The target was the bacterial transcription activator effector binding domain-containing protein from Tistrella.

Target sequence: MTDIATPPPGFSRCRSGGFAVTGLAAIVSNDDPDAIGALWGRWFAERPLEGRPCAEAATFAVYDRYQGDHSAPFRLTIGRVLVPGLAVPDGLIRIDLAAADFLVLQTAGPQPAALAAGWARIWQTLPDRAFRADFDRWPDAEPDRADIHVELRA

Starting binder: VTEERRRKRRELLREAMRRVKEARRNGTPAAEGFAQIEELFERYEEEVDPELLRFLRQNVRYQLEPHEQ

This is the structural model for those sequences.
């Protein structure tokens, strides 16, 4: 367990074990939100993992390969945690996320505005981020809930 | 049938995004723009998956509304 000061209001601390996300990926930036929306649009329109058994009842948005801070390009991957042993379908990638400590911010309400507000708060208040791999978890059962997971520096 | 459903999903996505860009370019007030695009979503209500429609309604509304940074 990483020794972290008391989390800011609304955040909780958790350690996440390693897991893998398989999905659609693109290089995007926060300065071009249309590109982010386009990847989500492809995800829902193409349904590239339709019929594949998943180990989690959630969709993940993974942010990695940051070229700087949050204002620089990064890779966005939208995907699922598949049952182990399944092949990666053509056109998708698999990202193996290492075990790490995260600050978690639950967002709920009209989306994507609630998520966007959560990330804006993170950009303004959390200067010591790792910028290695962060993710949002979107539970299938709660479409207006998304839990932001921000990796802290070791 | 599966190819036809996939074609309709792509068609809806393309048209919704085109209309959002047009409404923003023309300065259409957000409520008016959303209402005009909602007519498109209603035509596809039985043609595509509910998840795609939810995403599009949410995304279109978000893109048309003013935002603070």
């Amino acid at each position: 367990m990483t020794d972290i000061a008391t989390p800011p209001p609304g955040f909780s601390r958790c350690r996440s074990g390693g897991f893998a996300v398989t999905g659609l990926a693109a290089i995007v930036s926060n300065d071009d939100p249309d590109a982010i929306g386009a990847l989500w649009g492809r995800w829902f329109a193409e349904r590239p993992l339709e019929g594949r058994p998943c180990a989690e009842a959630a969709t993940f948005a993974v942010y990695d390969r940051y070229q700087g801070d949050h204002s620089a390009p990064f890779r966005l991957t939208i995907g699922r945690v598949l049952v182990p042993g399944l092949a990666v379908p053509d056109g998708l990638i698999r990202i193996d996320l290492a075990a790490a400590d995260f600050l978690v911010l639950q967002t709920a309400g009209p989306q994507p505005a609630a998520l966007a507000a959560g990330w804006a708060r993170i950009w303004q208040t959390l200067p010591d981020r790792a910028f290695r791999a962060d993710f949002d978890r979107w539970p299938d059962a709660e479409p207006d809930r998304a839990d932001i997971h921000v990796e802290l520096r070791a | 049938v599966t190819e036809e459903r996939r074609r309709k999903r792509r068609e809806l996505l393309r048209e919704a995004m085109r209309r959002v860009k047009e409404a923003r370019r023309n300065g259409t007030p957000a409520a008016e723009g959303f209402a005009q695009i909602e007519e498109l979503f209603e035509r596809y209500e039985e043609e595509v998956d509910p998840e795609l429609l939810r995403f599009l309604r949410q995304n279109v509304r978000y893109q048309l509304e003013p935002h603070e940074q």

All structures and binding outcomes described here were predicted by computation, not measured.

The first mutant combined M17F, N59Y and Y62W and was predicted to bind more tightly than the starting binder. Binder Phe17 lay against target Gly37 and Ala38, where methionine had made no lasting contact, and binder Tyr59 covered the same glycine, which asparagine had only grazed. Binder Trp62 kept the tyrosine's contacts with target Pro112 and Ala113 and added Ala116, although binder Gln58 lost its hydrogen bond to target Asp144. Large rings probably suited this surface of small residues, but no single edit could be credited. All three were carried forward.

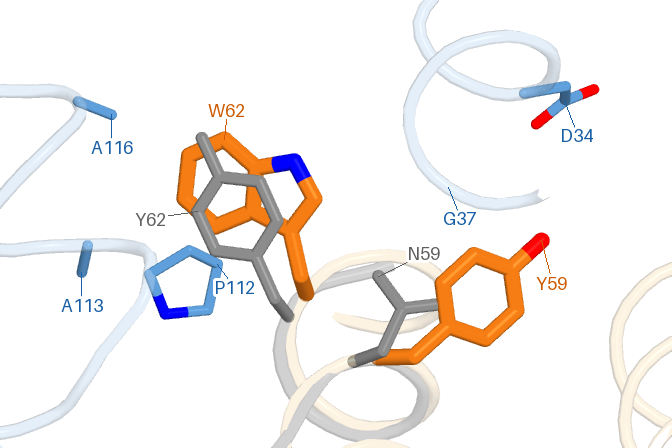
Y62W and N59Y near target Gly37, Pro112, Ala113 and Ala116, with old side chains in gray, new ones in orange and target residues in blue. Each close-up shows one of several predicted models, with close polar atoms joined by dashes; some don't hold up in repeat predictions, and the text doesn't count them.

R9E was predicted to bind far more weakly than the running best. Binder Arg9 had hydrogen-bonded to the backbone of target Ala45 while lying close to the like charge of target Arg47. Glutamate offered the opposite charge but cannot donate a hydrogen bond to a backbone carbonyl, which may have mattered more. The mutant could not be placed reliably on the target, so this explanation remained tentative.

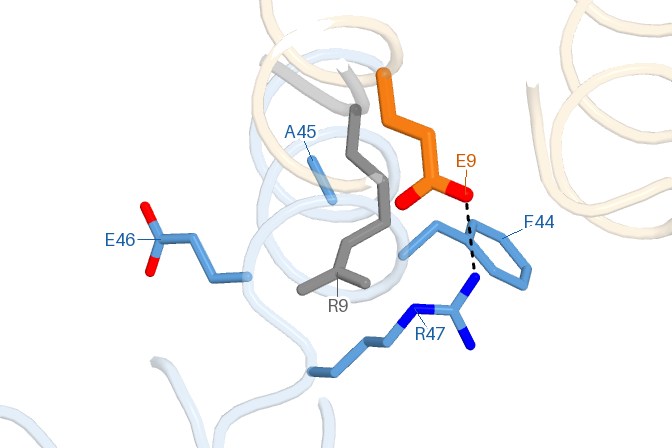
R9E beside target Ala45 and Arg47.

V1R with R54N was predicted to bind more weakly. Binder position 1 made no stable contact as either valine or arginine. Binder Arg54, however, had rested on target Pro143 and formed a salt bridge with Asp144, and the shorter, neutral asparagine did neither. That loss was the likelier cause, and neither edit was kept.

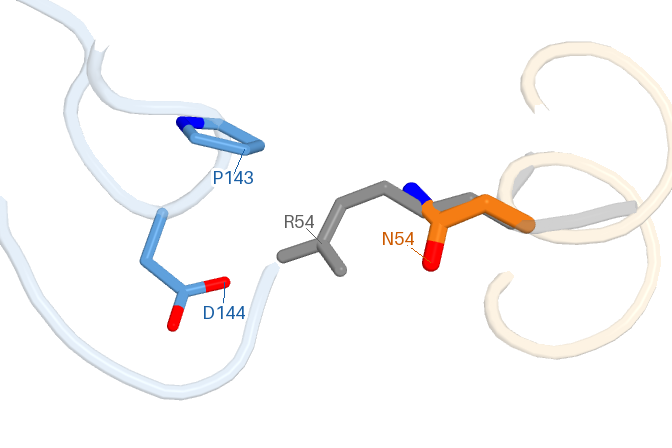
R54N near target Pro143 and Asp144.

The R9Q mutant was predicted to bind more tightly and became the running best. Binder Gln9 kept the packing and backbone hydrogen bond with target Ala45 without holding a positive charge beside target Arg47. Elsewhere, binder Arg6 gained a hydrogen bond to the backbone of target Glu46 and a salt bridge to Glu50, and binder Phe55 reached target Gly37. Together with the glutamate result, this suggested that position 9 favored a neutral hydrogen-bond donor.

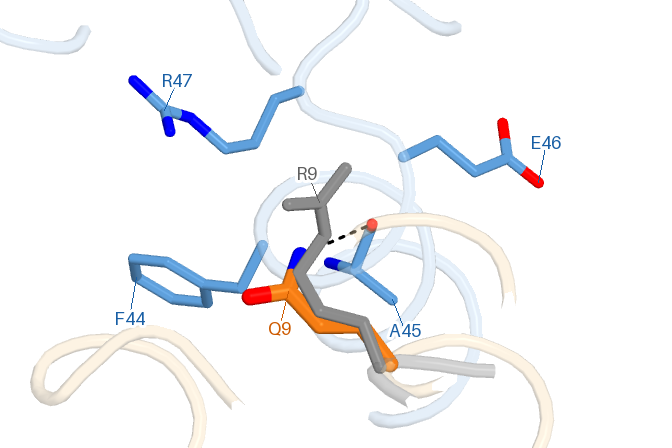
R9Q beside target Ala45, Glu46 and Arg47.

Together, V1I, L13V and T28I left predicted binding about the same. Binder Ile1 settled against target Arg47 and Glu50, hydrogen-bonding to the latter through its own backbone, while binder Ile28 stayed out of the interface. Binder Val13 still touched target Gly41, but both it and binder Leu52 lost target Ala45. Gains and losses may have cancelled, and the edits were dropped.

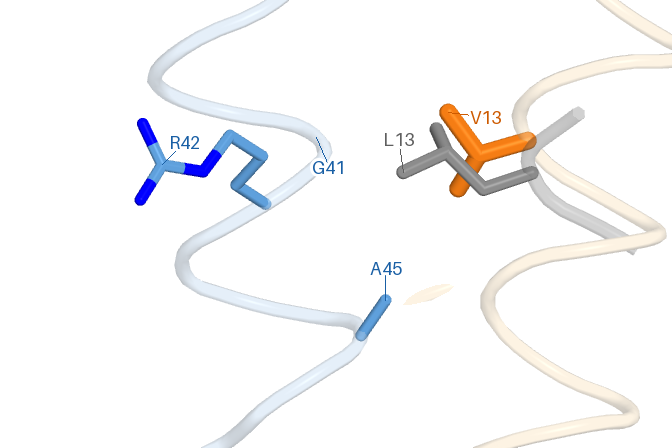
L13V near target Gly41, Arg42 and Ala45.

With V60S and Q63L, the binder was predicted to bind more tightly. Binder Gln63 had only brushed target Asp34, whereas leucine packed against target Pro33, a reasonable nonpolar partner. Binder position 60 made no steady contact before or after, though an indirect effect was possible. Binder Val1 also gained contact with target Arg47, binder Leu13 reached target Arg42, and binder Gln58 recovered its hydrogen bond to target Asp144. Both edits joined the running best.

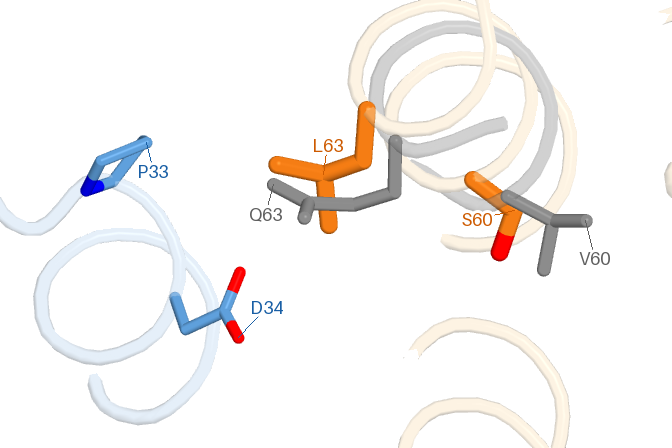
Q63L and V60S with target Pro33 and Asp34.

Q9M with D49P was predicted to bind far more weakly. Binder Met9 still touched target Ala45 but could not replace glutamine's hydrogen bond to its backbone. Binder Pro49 merely leaned on target Arg47, where aspartate had made a salt bridge. Binder Glu51 took up that bridge, but binder Val1 lost its hold on target Arg47 and Glu50. Either polar loss, or a loop constrained by proline, could have been responsible.

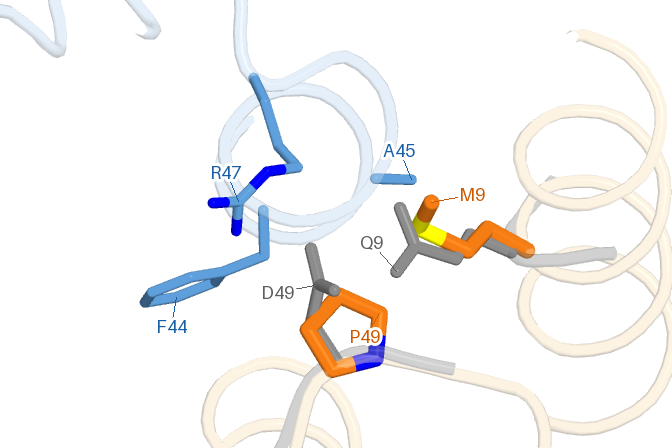
Q9M and D49P near target Phe44, Ala45 and Arg47.

The single edit F55V gave a mutant predicted to bind far more weakly. Binder Phe55 had spread across target Gly37, Trp40, Gly41 and Phe44, and valine reached only Phe44. Glycines leave room on a helix surface for a broad ring, and the small, branched valine probably left that room unfilled. Nearby contacts also shifted, with binder Gln58 and Tyr59 losing hydrogen bonds to the target.

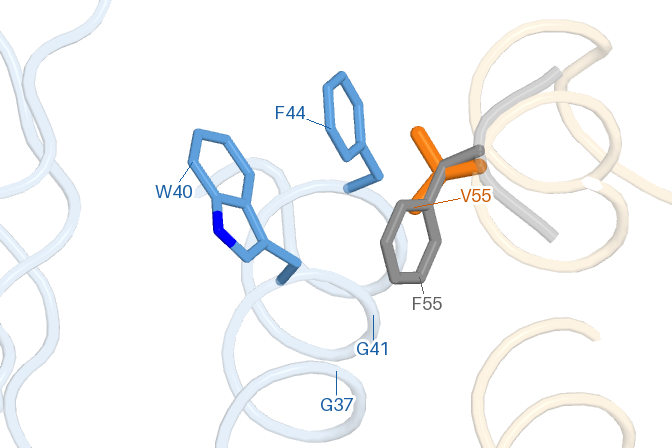
F55V against target Gly37, Trp40, Gly41 and Phe44.

Q58N was predicted to bind about as tightly as the running best and was not adopted. Binder Gln58 had packed against target Gln111 and hydrogen-bonded to Asp144, while the shorter asparagine only skimmed target Gln111 and Pro112. Binder Trp62 regained target Ala116, a contact lost when V60S and Q63L came in. Either that compensated or the glutamine contributed little.

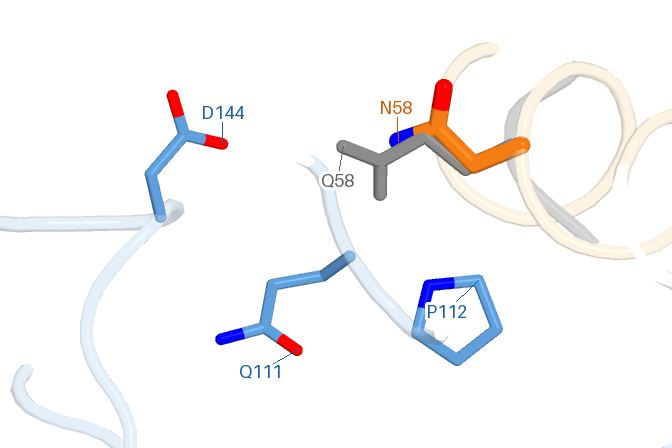
Q58N near target Gln111, Pro112 and Asp144.

Combining V1I, L13V and Q58N made no clear difference to predicted binding. Binder Ile1 reproduced valine's contacts with target Arg47 and Glu50, and binder Val13 kept target Gly41 but lost Arg42. Binder Asn58 again gave up the bond to target Asp144. The extra reach of leucine and glutamine therefore seemed dispensable.

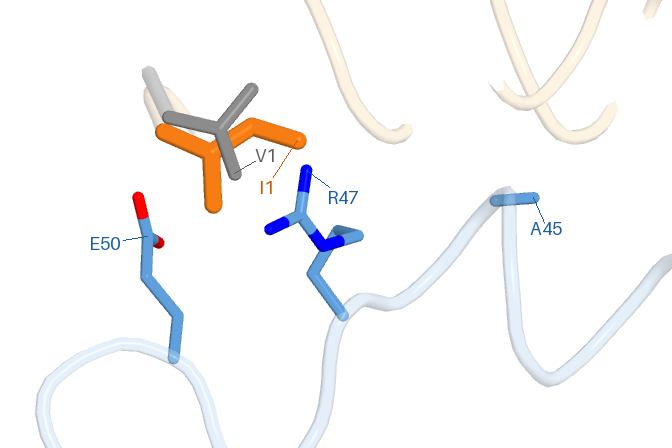
V1I near target Ala45, Arg47 and Glu50.

The mutant carrying R24E and L63V was predicted to bind more weakly. Binder Arg24 had formed a salt bridge with target Asp34, which a like-charged glutamate could not make, and binder Val63 fell short of target Pro33. Binder Lys21 paired with the aspartate instead, apparently without making up the difference. The costs of the reversed charge and the lost packing could not be separated.

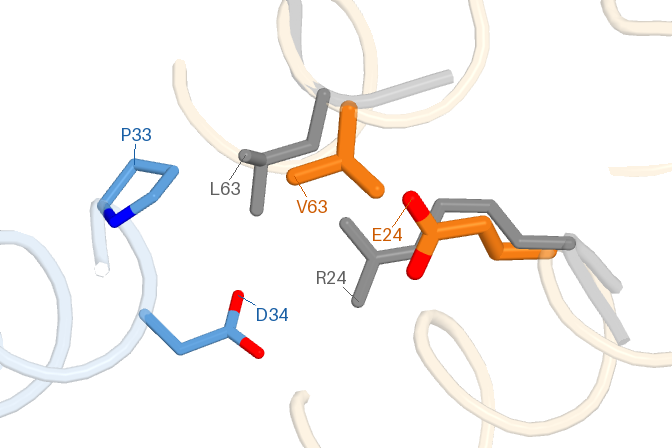
L63V and R24E near target Pro33 and Asp34.

V1I with N26R left predicted binding essentially unchanged. Binder Ile1 met target Arg47 and Glu50 just as valine had, and binder position 26 had no regular partner on the target as either asparagine or arginine. The running best stayed as it was.

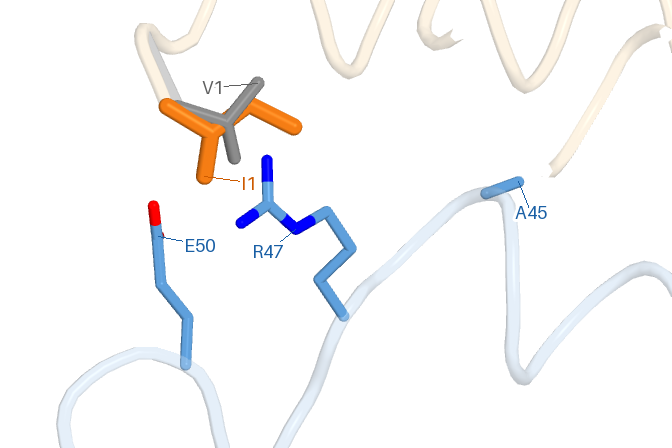
V1I beside target Arg47 and Glu50.

Pairing V1I with Q58N gave a mutant predicted to bind about equally well. Contacts at binder position 1 were preserved, and the exchange seen with Q58N alone recurred: binder Asn58 drew back from target Gln111 and Asp144, while binder Trp62 picked up target Ala116.

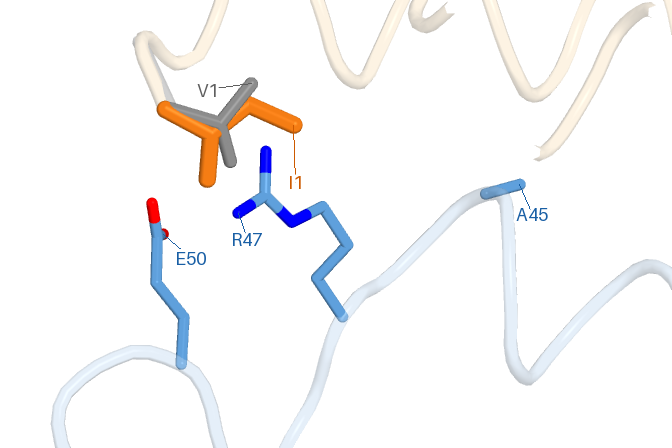
V1I with target Ala45, Arg47 and Glu50.

For V1I, R14D and R61K together, predicted binding was about the same. Binder positions 14 and 61 remained outside the interface. Here binder Ile1 lost contact with target Arg47 and Glu50 altogether, while binder Phe17 gained target Asp34. This suggested that the binder's N-terminal residue was not an essential anchor.

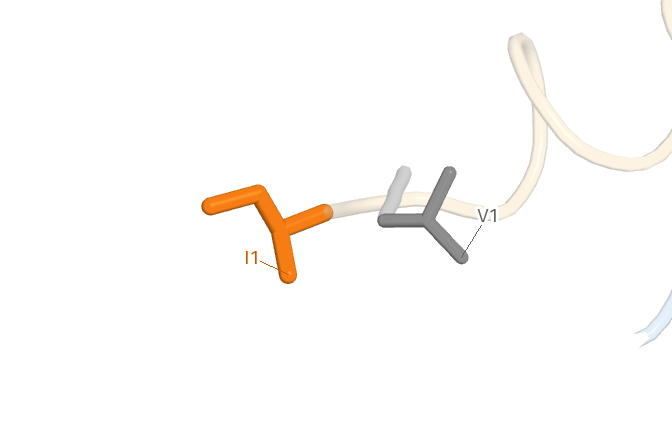
V1I, with the old binder laid onto the new pose and no target residue close enough to be drawn.

A mutant with V1I, E45R and Q58N was predicted to bind comparably to the running best. The charge reversal at binder position 45, in the second helix, involved no persistent target contact. Binder Ile1 retained valine's interactions, and binder Asn58 once more lost the bond to target Asp144 as binder Trp62 reached target Ala116.

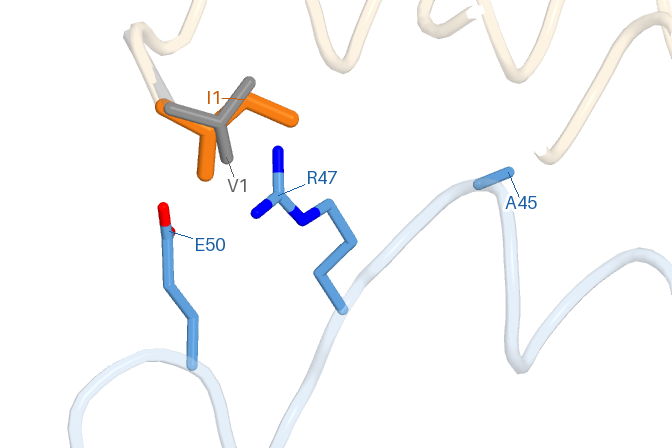
V1I next to target Arg47 and Glu50.

V1I, T2S and R14D produced no appreciable change in predicted binding. Binder Ile1 kept its contact with target Arg47 and its backbone hydrogen bond to Glu50, but no longer packed against that glutamate, which also lost its salt bridge to binder Arg6. Binder positions 2 and 14 did not engage the target in either form. The bridge thus appeared expendable.

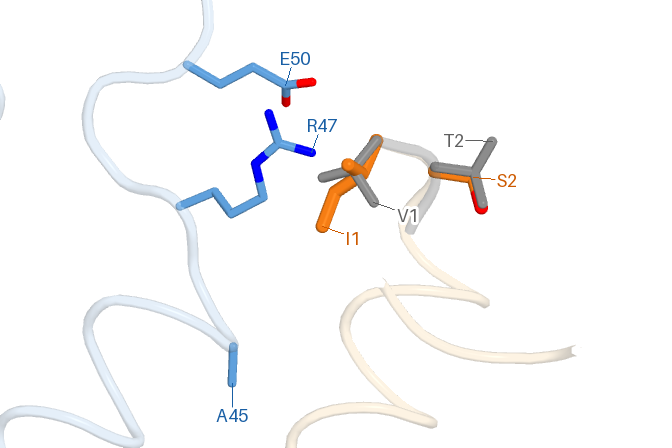
V1I and T2S near target Ala45, Arg47 and Glu50.

E51D was predicted to bind about as tightly as the running best and was not kept. Binder Asp51 lay against target Phe44 as glutamate had, so shortening the side chain preserved both charge and contact. Binder Val1 slipped off target Arg47 at no evident cost.

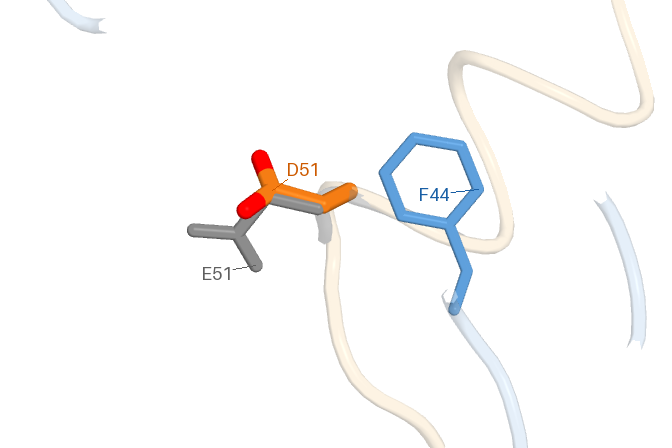
E51D beside target Phe44.

F55H with L63V was predicted to bind far more weakly. Binder His55 still touched target Gly37, Trp40 and Phe44 and added hydrogen bonds to the backbone of Gly37 and Gly41, but no longer packed against Gly41. Binder Val63 held on to target Pro33 this time, while binder Tyr59 traded its hydrogen bond to that proline's backbone for one to target Asp34. Burying a smaller, more polar ring may have cost more than the new bonds returned, though L63V could have contributed.

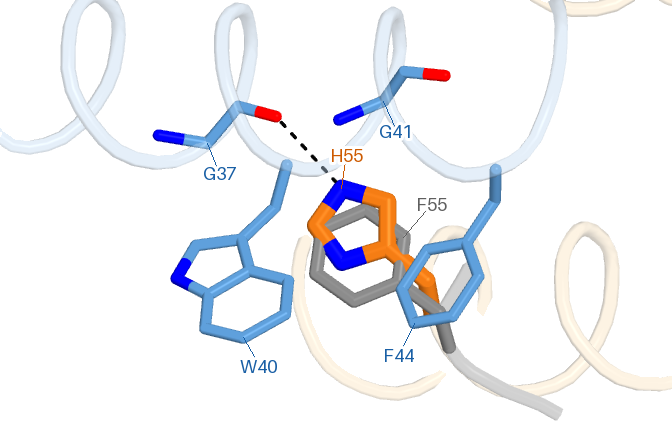
F55H against target Gly37, Trp40, Gly41 and Phe44.

The combination of F17M, R54K and F55Y was predicted to bind more weakly. Binder Met17 touched target Asp34 in place of Gly37, and binder Lys54 exchanged packing against target Pro143 for a salt bridge with Asp144. Binder Tyr55 kept all of phenylalanine's contacts and hydrogen-bonded to the backbone of target Gly37, while binder Tyr59 lost its own bond there. The missing ring at position 17 and the added hydroxyl at 55 were both plausible causes, but none of the edits was isolated.

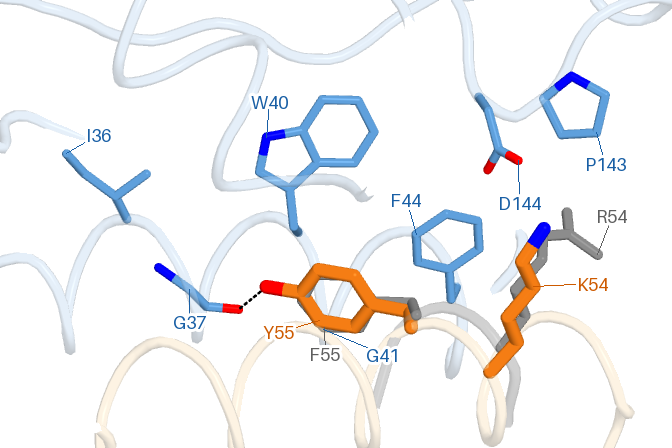
F55Y and R54K near target Gly37, Trp40, Phe44, Pro143 and Asp144.

The best design overall carried R9Q, M17F, N59Y, V60S, Y62W and Q63L. It was predicted to bind far more tightly than the starting binder, and its interface was modelled with confidence.

Final binder: VTEERRRKQRELLREAFRRVKEARRNGTPAAEGFAQIEELFERYEEEVDPELLRFLRQYSRWLLEPHEQ

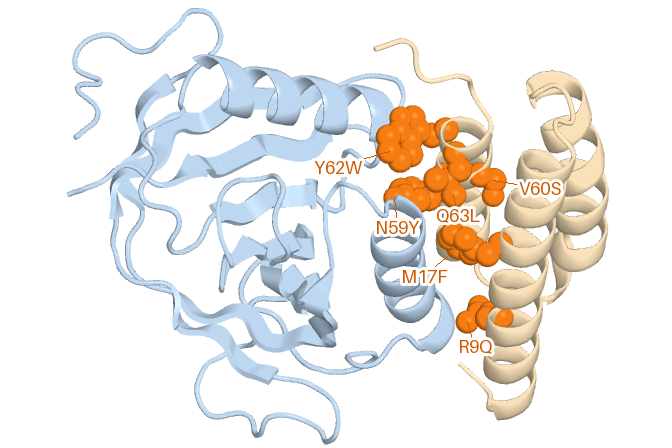
The whole final complex, with the target in pale blue, the binder in pale orange and side chains that differ from the start as orange spheres.

The predictions favored a binder that covered this target's glycines, alanines and prolines with large, mostly nonpolar side chains. The clearest case was binder Phe55, lying over target Gly37, Trp40, Gly41 and Phe44. Around it, binder Phe17 and Tyr59 covered target Gly37, binder Trp62 spanned target Pro33, Pro112 and Ala113, and binder Leu63 rested on target Pro33, although these four were only tested in combined edits. Among polar positions, the predictions preferred a neutral donor, glutamine, at binder position 9, facing the backbone of target Ala45. Combined edits also supported keeping binder Arg24 opposite target Asp34, binder Asp49 opposite target Arg47, and binder Arg54 beside target Pro143 and Asp144.

The changes most clearly disfavored in the binder were valine at position 55 and glutamate at 9. Polar rings at 55, valine at 63, and methionine at 9 paired with proline at 49 appeared only in mutants predicted to bind more weakly. Conservative edits at binder positions 1, 13, 51 and 58 made little difference, and added hydrogen bonds did not rescue mutants that altered the central aromatic packing.